A tryptophan on one of the target's helices, surrounded by largely aliphatic side chains, is the most distinctive residue of this site. The target is a bacterial HEAT repeat domain-containing protein, possibly just one domain of it, and the binder is a nanobody.

Target sequence: MSTLGEILDQLHDRAQVYQILAESGDLVLMSRLDQIAVETEADVREIALGAVRAFTASADAEAWVRLIGRIQDSQSPAGACLGEMITWSMKQ

Starting nanobody: QVQLQESGGGSVQPGGSLTLSCAASGYTDGLFVTGWFRQAPGKENEGVAAIVVDLGRPTYADSVKGRFTISRDNAKDTVYLRMNSLKPEDTAIYYCASLRWDTSEGEIYAYWGQGTQVTVSS

A model of the two together, with the target as the first chain:
């Protein structure tokens, strides 16, 4: 079983991406993600998958600590995880 | 549930070496990253090293690069942190933490060990 591949497969539906982010309550990120999708003519799912791949391939120990801290403090861990990876990816 | 148990801490003189272990037990399917973190008295948690399960890719804080090595034994669900050339500023409680992605519920869980003390002093 490919753990990373199965995680990425869960993000192939854009409605699931929005539901995960909405559960986190990060409406600013959701609005920003919609804006990026329009501007780049990209599917929201593709943006999220790209962010997850970029983070797992390139993030340093500080980024992982920040991610784990966000998840620990959140009422919506999956949303916090995805949101942090997207935010990190936007800054790269 | 996943339980993480650190071991290998202790006291050592500057320049010495220690190897920490983080053994995972319970429902470990879906763990995708394990990292080592440390907290010195009066300071915030600091990321030390992390390893992504599928890729086996280590990453390190700048302060430990070249001195510390993170590795994983997939067969035993155990992550190691080999610490060489230890300095007094490495003194801290070291924690391992891991993230598990529960694909059936679409949830991510964080797990932390109880910590192991590393003391580097003359």

All structures and binding effects here are computed, judged from modelled interfaces rather than measured. Numbering is sequential along each chain, without an antibody scheme. Edits are always in the nanobody, and each design is built on and compared with the best so far, the working design.

At the start, the nanobody's CDR1 and CDR2 gather around that tryptophan, the target's Trp64, while CDR3 and the framework cover neighbouring helical surface.

The first design is F32I+V33A+W101Y. Phe32 and Val33 pack against the target's Trp64, Phe32 and Trp101 touch its Ile7, and Trp101 hydrogen-bonds to its Gln10. Predicted binding is essentially unchanged, so the starting design stays. The variant has no reliable pose, which makes this weak evidence that the smaller side chains are adequate.

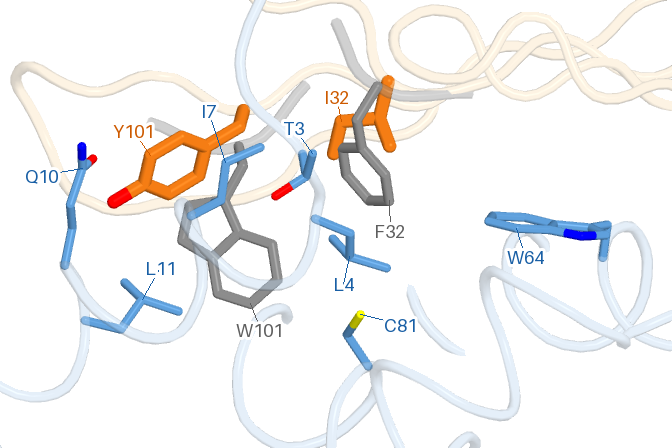
W101Y and F32I near the target's Ile7, Gln10 and Trp64, with old side chains gray, new ones orange and target residues blue. The close-ups each come from a single predicted structure, whose polar contacts are dashed; the text goes by what most predictions agree on, which may be fewer bonds.

I108V shortens a CDR3 residue lying against the target's Ala78 and Cys81. The computed call is a gain, and this becomes the working design. Val108 keeps both contacts and adds the target's Ile71 and Pro77, while Trp101 now reaches its Cys81. Removing one carbon probably lets the loop sit more snugly on this nonpolar patch.

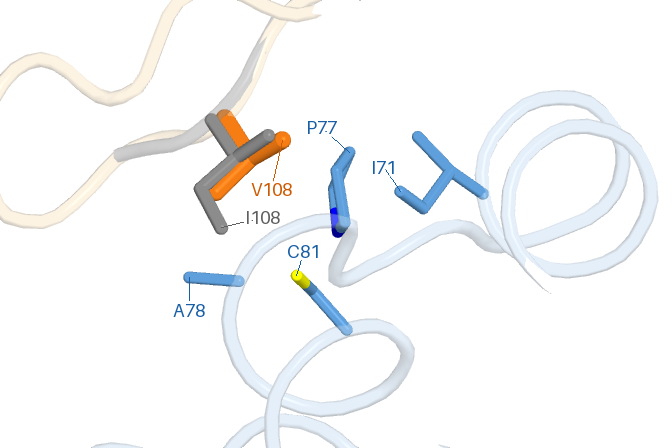
I108V with the target's Ile71, Pro77, Ala78 and Cys81.

In D54F+R57Y+L99I, Asp54 hydrogen-bonds to the target's Ser2 and the backbone of Thr3 and Leu4, Arg57 to its backbone at Thr56, Ala57 and Ala59, and Leu99 packs on its Leu67, Ile68 and Ile71. The modelled hold is far looser, with no trustworthy pose. Phenylalanine cannot replace aspartate's hydrogen bonds, though any of the three edits could be responsible.

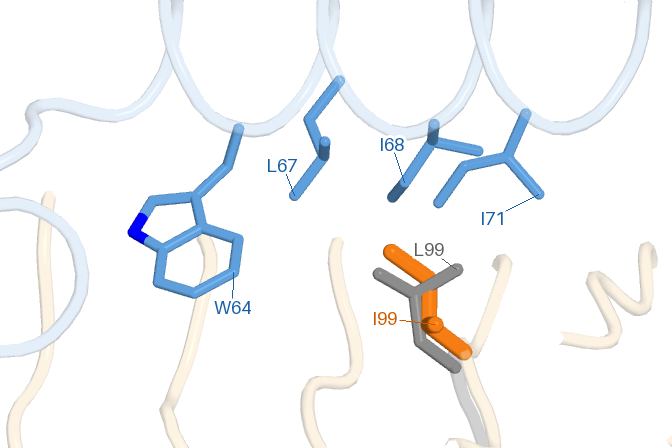
L99I beside the target's Leu67, Ile68 and Ile71.

V33P+G106R+V108P alters Val33 on the target's Trp64, Gly106 grazing its Gln10 and Ala78, and the newly placed Val108. The model suggests this severely hinders recognition, and it cannot place the nanobody convincingly. Two prolines may distort the binding loops, and the arginine's own effect cannot be separated from theirs.

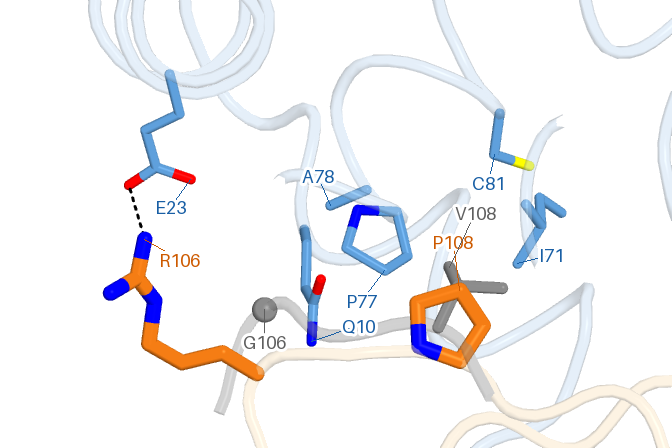
V108P and G106R with the target's Glu23, Ile71, Pro77 and Ala78.

G30L+F32N+G106Q replaces two glycines that hardly reach the target, along with Phe32, which now rests on the target's Leu4, Ile7, Thr56 and Trp64. Estimated binding falls sharply and the pose is uncertain. A small polar amide seems a poor substitute for a ring in such greasy surroundings, although losing the glycines may also matter.

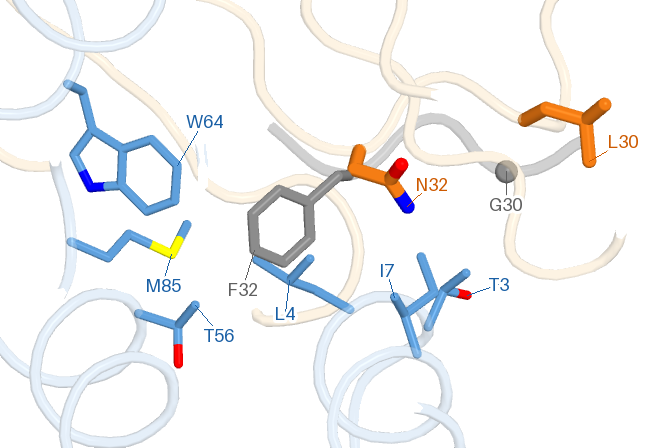
F32N and G30L near the target's Thr3, Leu4, Ile7 and Trp64.

With G56D+E105L+G106R, neither Gly56 nor Glu105 has a steady contact to give up, and Gly106 only brushes the target. Predicted binding improves, and all three edits carry forward. Leu105 packs against the target's Ile7, Gln10, Leu11, Gln16 and Ile20, while Arg106 lies on its Ile20 and forms a salt bridge with its Glu23. Asp56 makes no lasting contact. Trp101 trades its hydrogen bond for packing on the target's Leu82 and Met85. The gain probably comes from covering more hydrophobic surface and pairing a charge beside it.

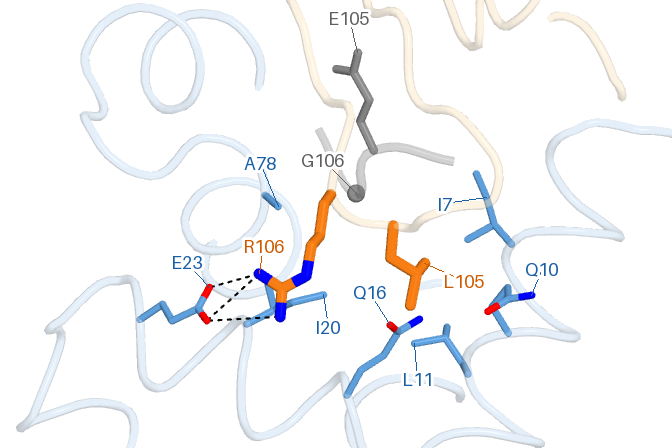
E105L and G106R with the target's Leu11, Ile20 and Glu23, the old binder laid onto the new pose.

G30N+Y109G+A110G changes Gly30, just touching the target's Thr3, Tyr109, with no steady partner, and Ala110, skimming its Ile68 and Ile71. The computed call is a large loss. Asn30 hydrogen-bonds to the target's Ser2, but Asp54 stops packing there and Phe37 leaves its Ile68. Both new glycines make only glancing contact. These small shifts hardly explain so large a drop.

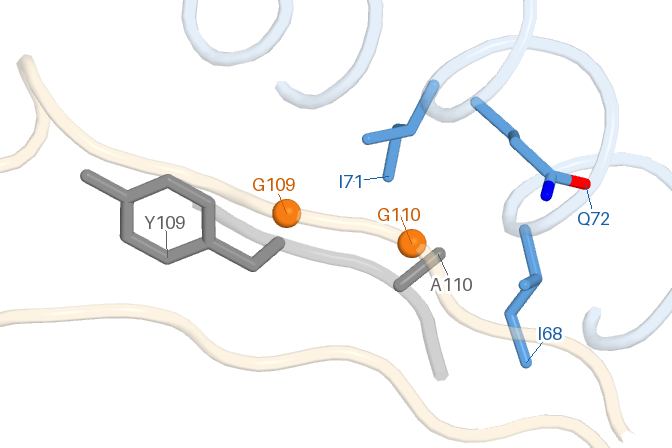
A110G and Y109G beside the target's Ile68, Ile71 and Gln72.

L99Y edits a CDR3 leucine that currently packs on the target's Ile71. The predicted hold is much looser, and no dependable pose emerges. This edit is alone, so the loss belongs to it. Tyrosine's long, rigid ring and hydroxyl probably do not fit where leucine meets the helix.

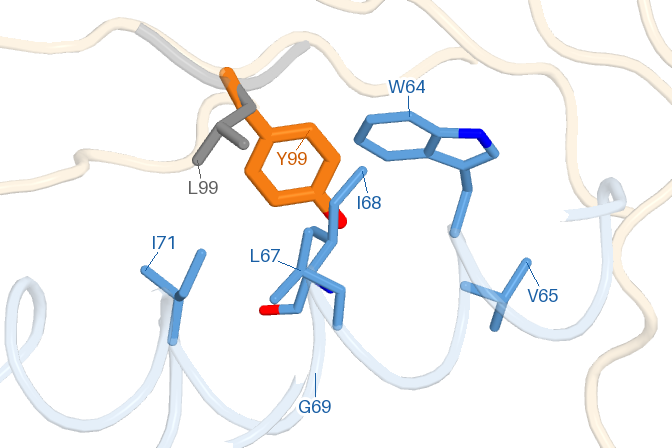
L99Y near the target's Ile68 and Ile71, the variant laid onto the earlier design's pose.

G30N+D102S+A110G revisits Gly30 and Ala110, this time with Asp102, which grazes the target's Ile7. The model suggests enhanced recognition, making this the working design. Asn30 hydrogen-bonds to the target's Thr3, while Ser102 and Gly110 touch only lightly. Phe32 gains the target's Thr3, Ala50 its Ala61 and Leu99 its Ile68. Compared with the earlier G30N+Y109G+A110G, this design keeps Tyr109 and drops an acid near the target's Glu6, and either difference could matter.

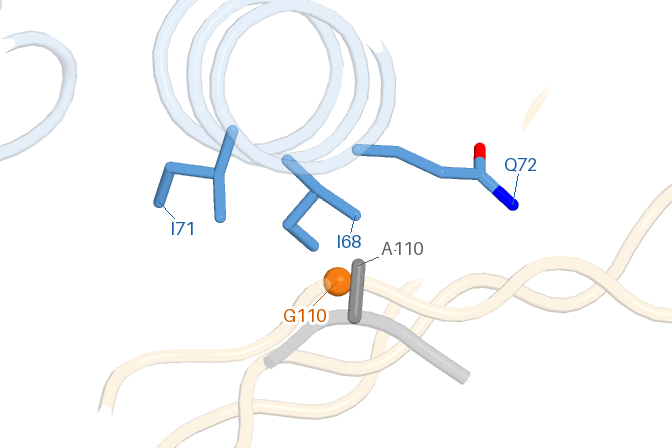
A110G with the target's Ile68, Ile71 and Gln72.

In N30T+D54H+T103V, Asn30 bonds to the target's Thr3, Asp54 to the backbone of its Thr3 and Leu4, and Thr103 packs on its Glu6 with a backbone hydrogen bond to its Gln10. Estimated binding diminishes. Val103 preserves the old contacts, but Thr30 loses hold and His54 merely packs on the target's Thr3. Phe32 also loses some packing. The missing hydrogen bonds are a likely cause, since aspartate suits the exposed backbone NH groups at the start of a helix.

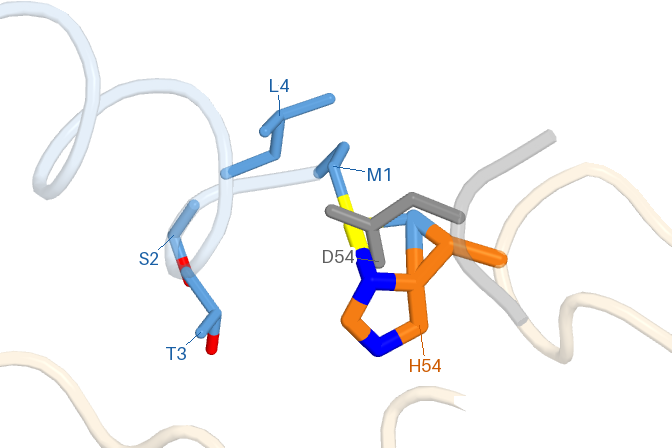
D54H by the target's Ser2, Thr3 and Leu4.

T59Y+R106F+G110D involves Thr59, against the target's Asp60 and Ala61, Arg106, paired with its Glu23, and Gly110, close to its Ile68. Predicted binding deteriorates badly, leaving no credible pose. Removing the salt bridge, enlarging a packed residue and putting charge near nonpolar surface could each contribute.

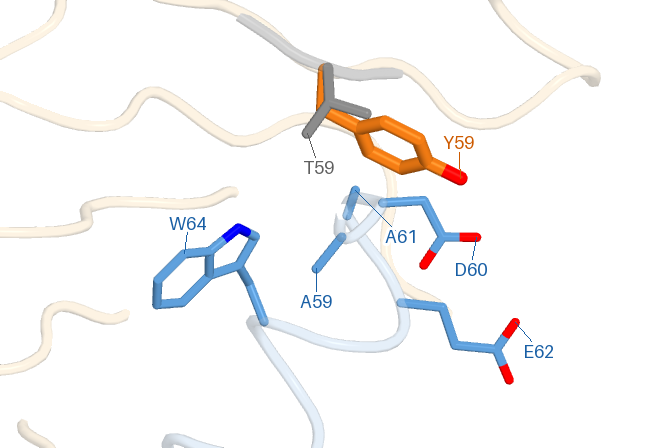
T59Y near the target's Asp60, Ala61 and Glu62, the variant laid onto the earlier design's pose.

F32W+S102E+G110T enlarges Phe32, which contacts the target's Thr3, Leu4, Ile7, Thr56 and Trp64, and two residues that only skim the surface. The computed call is a loss. Trp32 reaches the target's Met85 but gives up its Thr3 and Ile7, Glu102 makes little contact, and Thr110 packs on its Ile68 and Ile71. Ala50 and Trp112 each lose a contact, so the added bulk may unseat other parts of the interface.

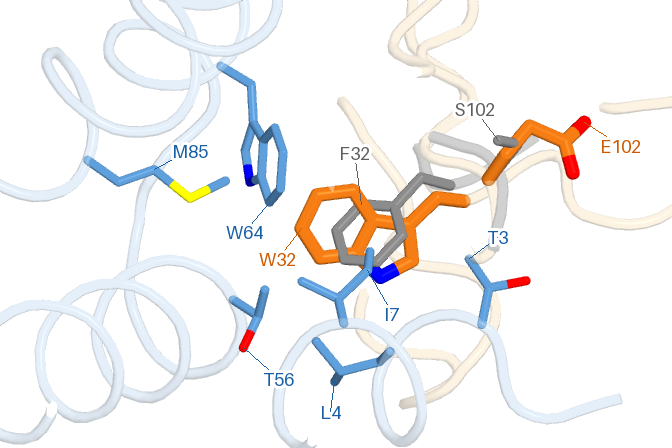
F32W and S102E around the target's Ile7, Trp64 and Met85.

V33A, now on its own, trims the valine against the target's Trp64. The modelled hold is neither firmer nor looser, and the working design keeps valine. Ala33 still packs on the ring, though Ala50 loses the target's Ala61. A methyl group appears to be enough here.

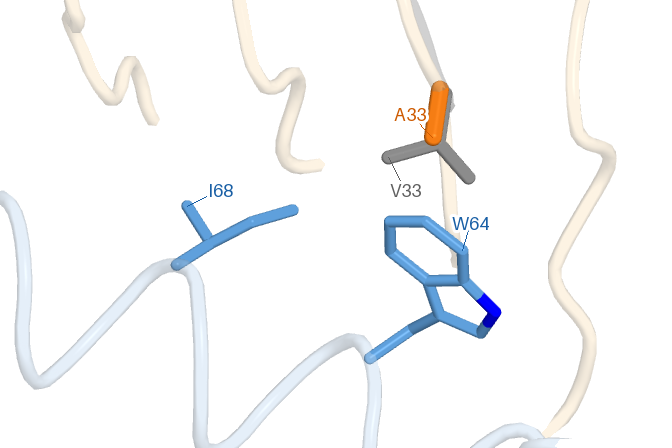
V33A with the target's Trp64 and Ile68.

R57Q+T103P+Y109G changes Arg57, bonded to the target's backbone at Thr56, Ala57 and Ala59, Thr103, on its Glu6 and Gln10, and Tyr109, barely reaching its Ile71. The model suggests better recognition, and all three edits are kept. Gln57 has no steady contact, Pro103 retains only the target's Glu6, and Gly109 stays marginal. Trp101 gains the target's Val52 in place of Leu82, and Asp54 regains its Ser2, but several hydrogen bonds disappear, including Asn30's. The contacts do not explain the gain, though proline might stiffen CDR3 in a useful shape. Y109G was also part of an earlier large loss, so its company evidently matters.

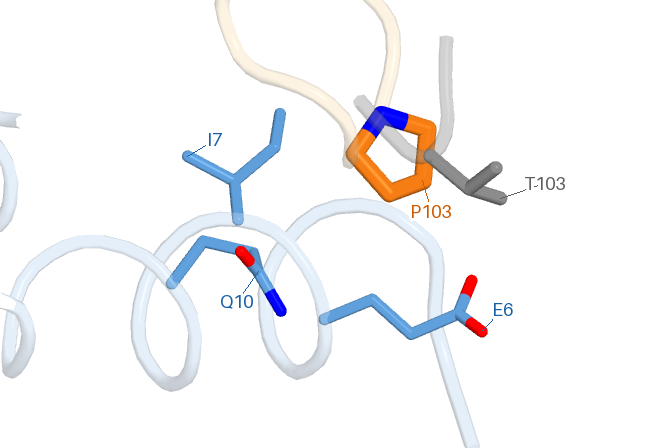
T103P beside the target's Glu6, Ile7 and Gln10.

P103V+L105G+R106K edits Pro103 on the target's Glu6, Leu105 on its Ile7, Gln10, Leu11 and Ile20, and Arg106 on its Ile20 and Glu23. Estimated binding drops steeply. Val103 has no steady partner, and Gly105 and Lys106 only brush the target's Ala78. Lysine keeps the charge but forms no salt bridge, perhaps because the loop no longer has leucine to anchor it.

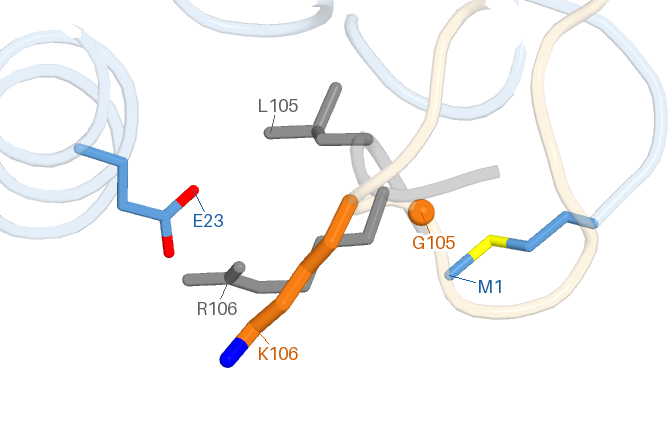
L105G and R106K with the target's Met1 and Glu23, the old binder laid onto the new pose.

G110L puts a side chain where glycine skims the target's Ile68, Ile71 and Gln72. Predicted binding deteriorates. Leu110 does pack on the target's Ile68 and Gln72, and a few contacts appear elsewhere, but Phe32 loses its Thr3, Thr59 its Asp60, and Gly47 a backbone hydrogen bond to its Glu62. Filling this space seems to nudge the whole nanobody out of position.

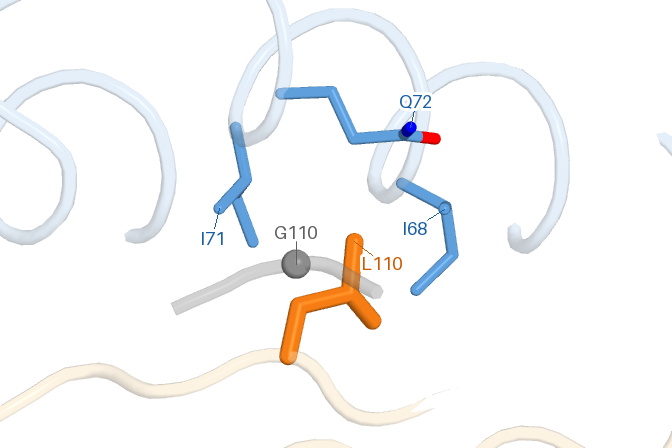
G110L against the target's Ile68, Ile71 and Gln72.

R106G+G109S+G110L repeats that edit while changing Arg106, on the target's Ile20 and Glu23, and Gly109, grazing its Ile71. The computed call is a heavy loss. The pose shifts, Gly106 barely meets the target's Ala78, Ser109 has no lasting contact, and Leu110 packs as before. The drop exceeds that of G110L alone, plausibly because the salt bridge is gone, though Ser109 may share the blame.

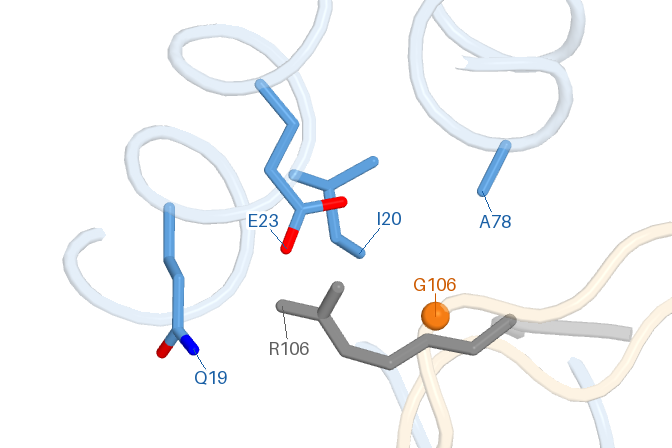
R106G near the target's Ile20, Glu23 and Ala78.

In L55S+V108L+Y111F, Leu55 packs on the target's Thr56, Val108 on its Ile71, Pro77 and Ala78, and Tyr111 lightly meets its Ile68 and Gln72. The modelled hold is far looser and the pose unresolved. Crowding at 108 would agree with valine outperforming isoleucine, but the other edits could contribute too.

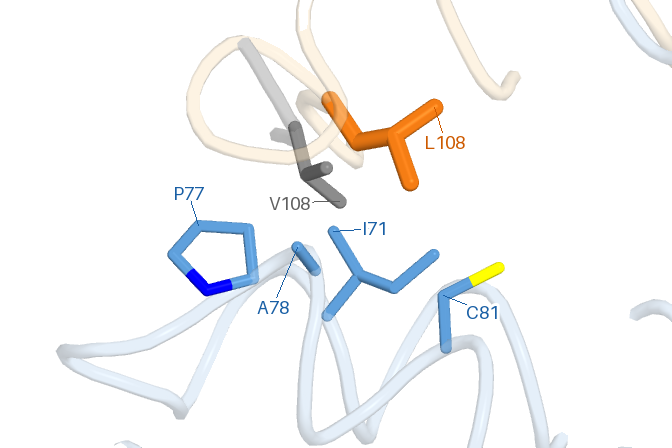
V108L with the target's Ile71, Pro77, Ala78 and Cys81.

A50Y+D54H+W101L changes Ala50 on the target's Trp64, Asp54 at its Ser2, Thr3 and Leu4, and Trp101 among its Ile7, Val52, Cys81 and Met85. The model suggests greatly hindered recognition and finds no convincing pose. Tyrosine may crowd the target's tryptophan, histidine lacked aspartate's hydrogen bonds earlier, and leucine would fill less space than the indole.

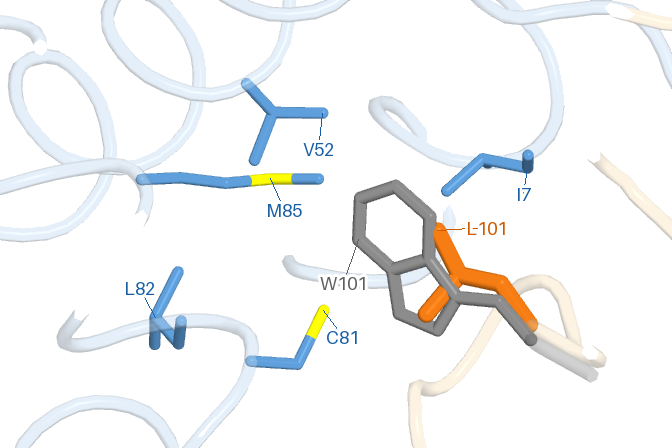
W101L among the target's Ile7, Val52, Cys81 and Met85.

The best design overall is the one reached with R57Q+T103P+Y109G. It carries G30N+G56D+R57Q+D102S+T103P+E105L+G106R+I108V+Y109G+A110G, has a confidently modelled interface, and is predicted to bind far better than the start.

Final nanobody: QVQLQESGGGSVQPGGSLTLSCAASGYTDNLFVTGWFRQAPGKENEGVAAIVVDLDQPTYADSVKGRFTISRDNAKDTVYLRMNSLKPEDTAIYYCASLRWSPSLREVGGYWGQGTQVTVSS

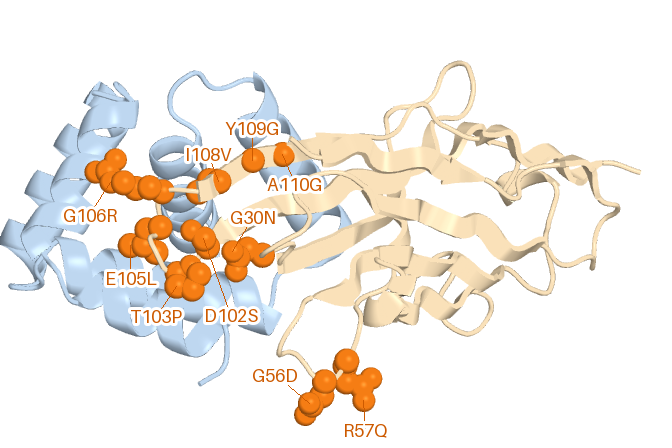
The final complex, with the target pale blue, the nanobody pale orange and side chains that differ from the start as orange spheres.

For this target, the predictions favor closely fitted hydrophobic packing with polar anchors at the edges. The target's Trp64 is covered by the nanobody's Phe32, Val52 and small side chains at 33 and 50, where valine and alanine both serve at 33. Trp101 supplies a large ring against the target's Ile7, Val52, Cys81 and Met85. Aliphatic side chains do much of the rest: Leu105 on the target's Ile7, Leu11 and Ile20, Leu99 on its Ile68, and compact Val108 on its Ile71, Pro77 and Ala78. At the edges, the predictions favor Asp54 bonding to the backbone of the target's Thr3 and Leu4, and Arg106 pairing with its Glu23.

The clearest things to avoid are tyrosine at 99 and leucine at 110, each predicted to weaken binding on its own. Replacing Phe32, Asp54, Trp101, Leu105 or Arg106 never brings a predicted gain, although those edits all come in combinations. Favor side chains that fit without displacing their neighbours, because a new contact can cost better ones elsewhere.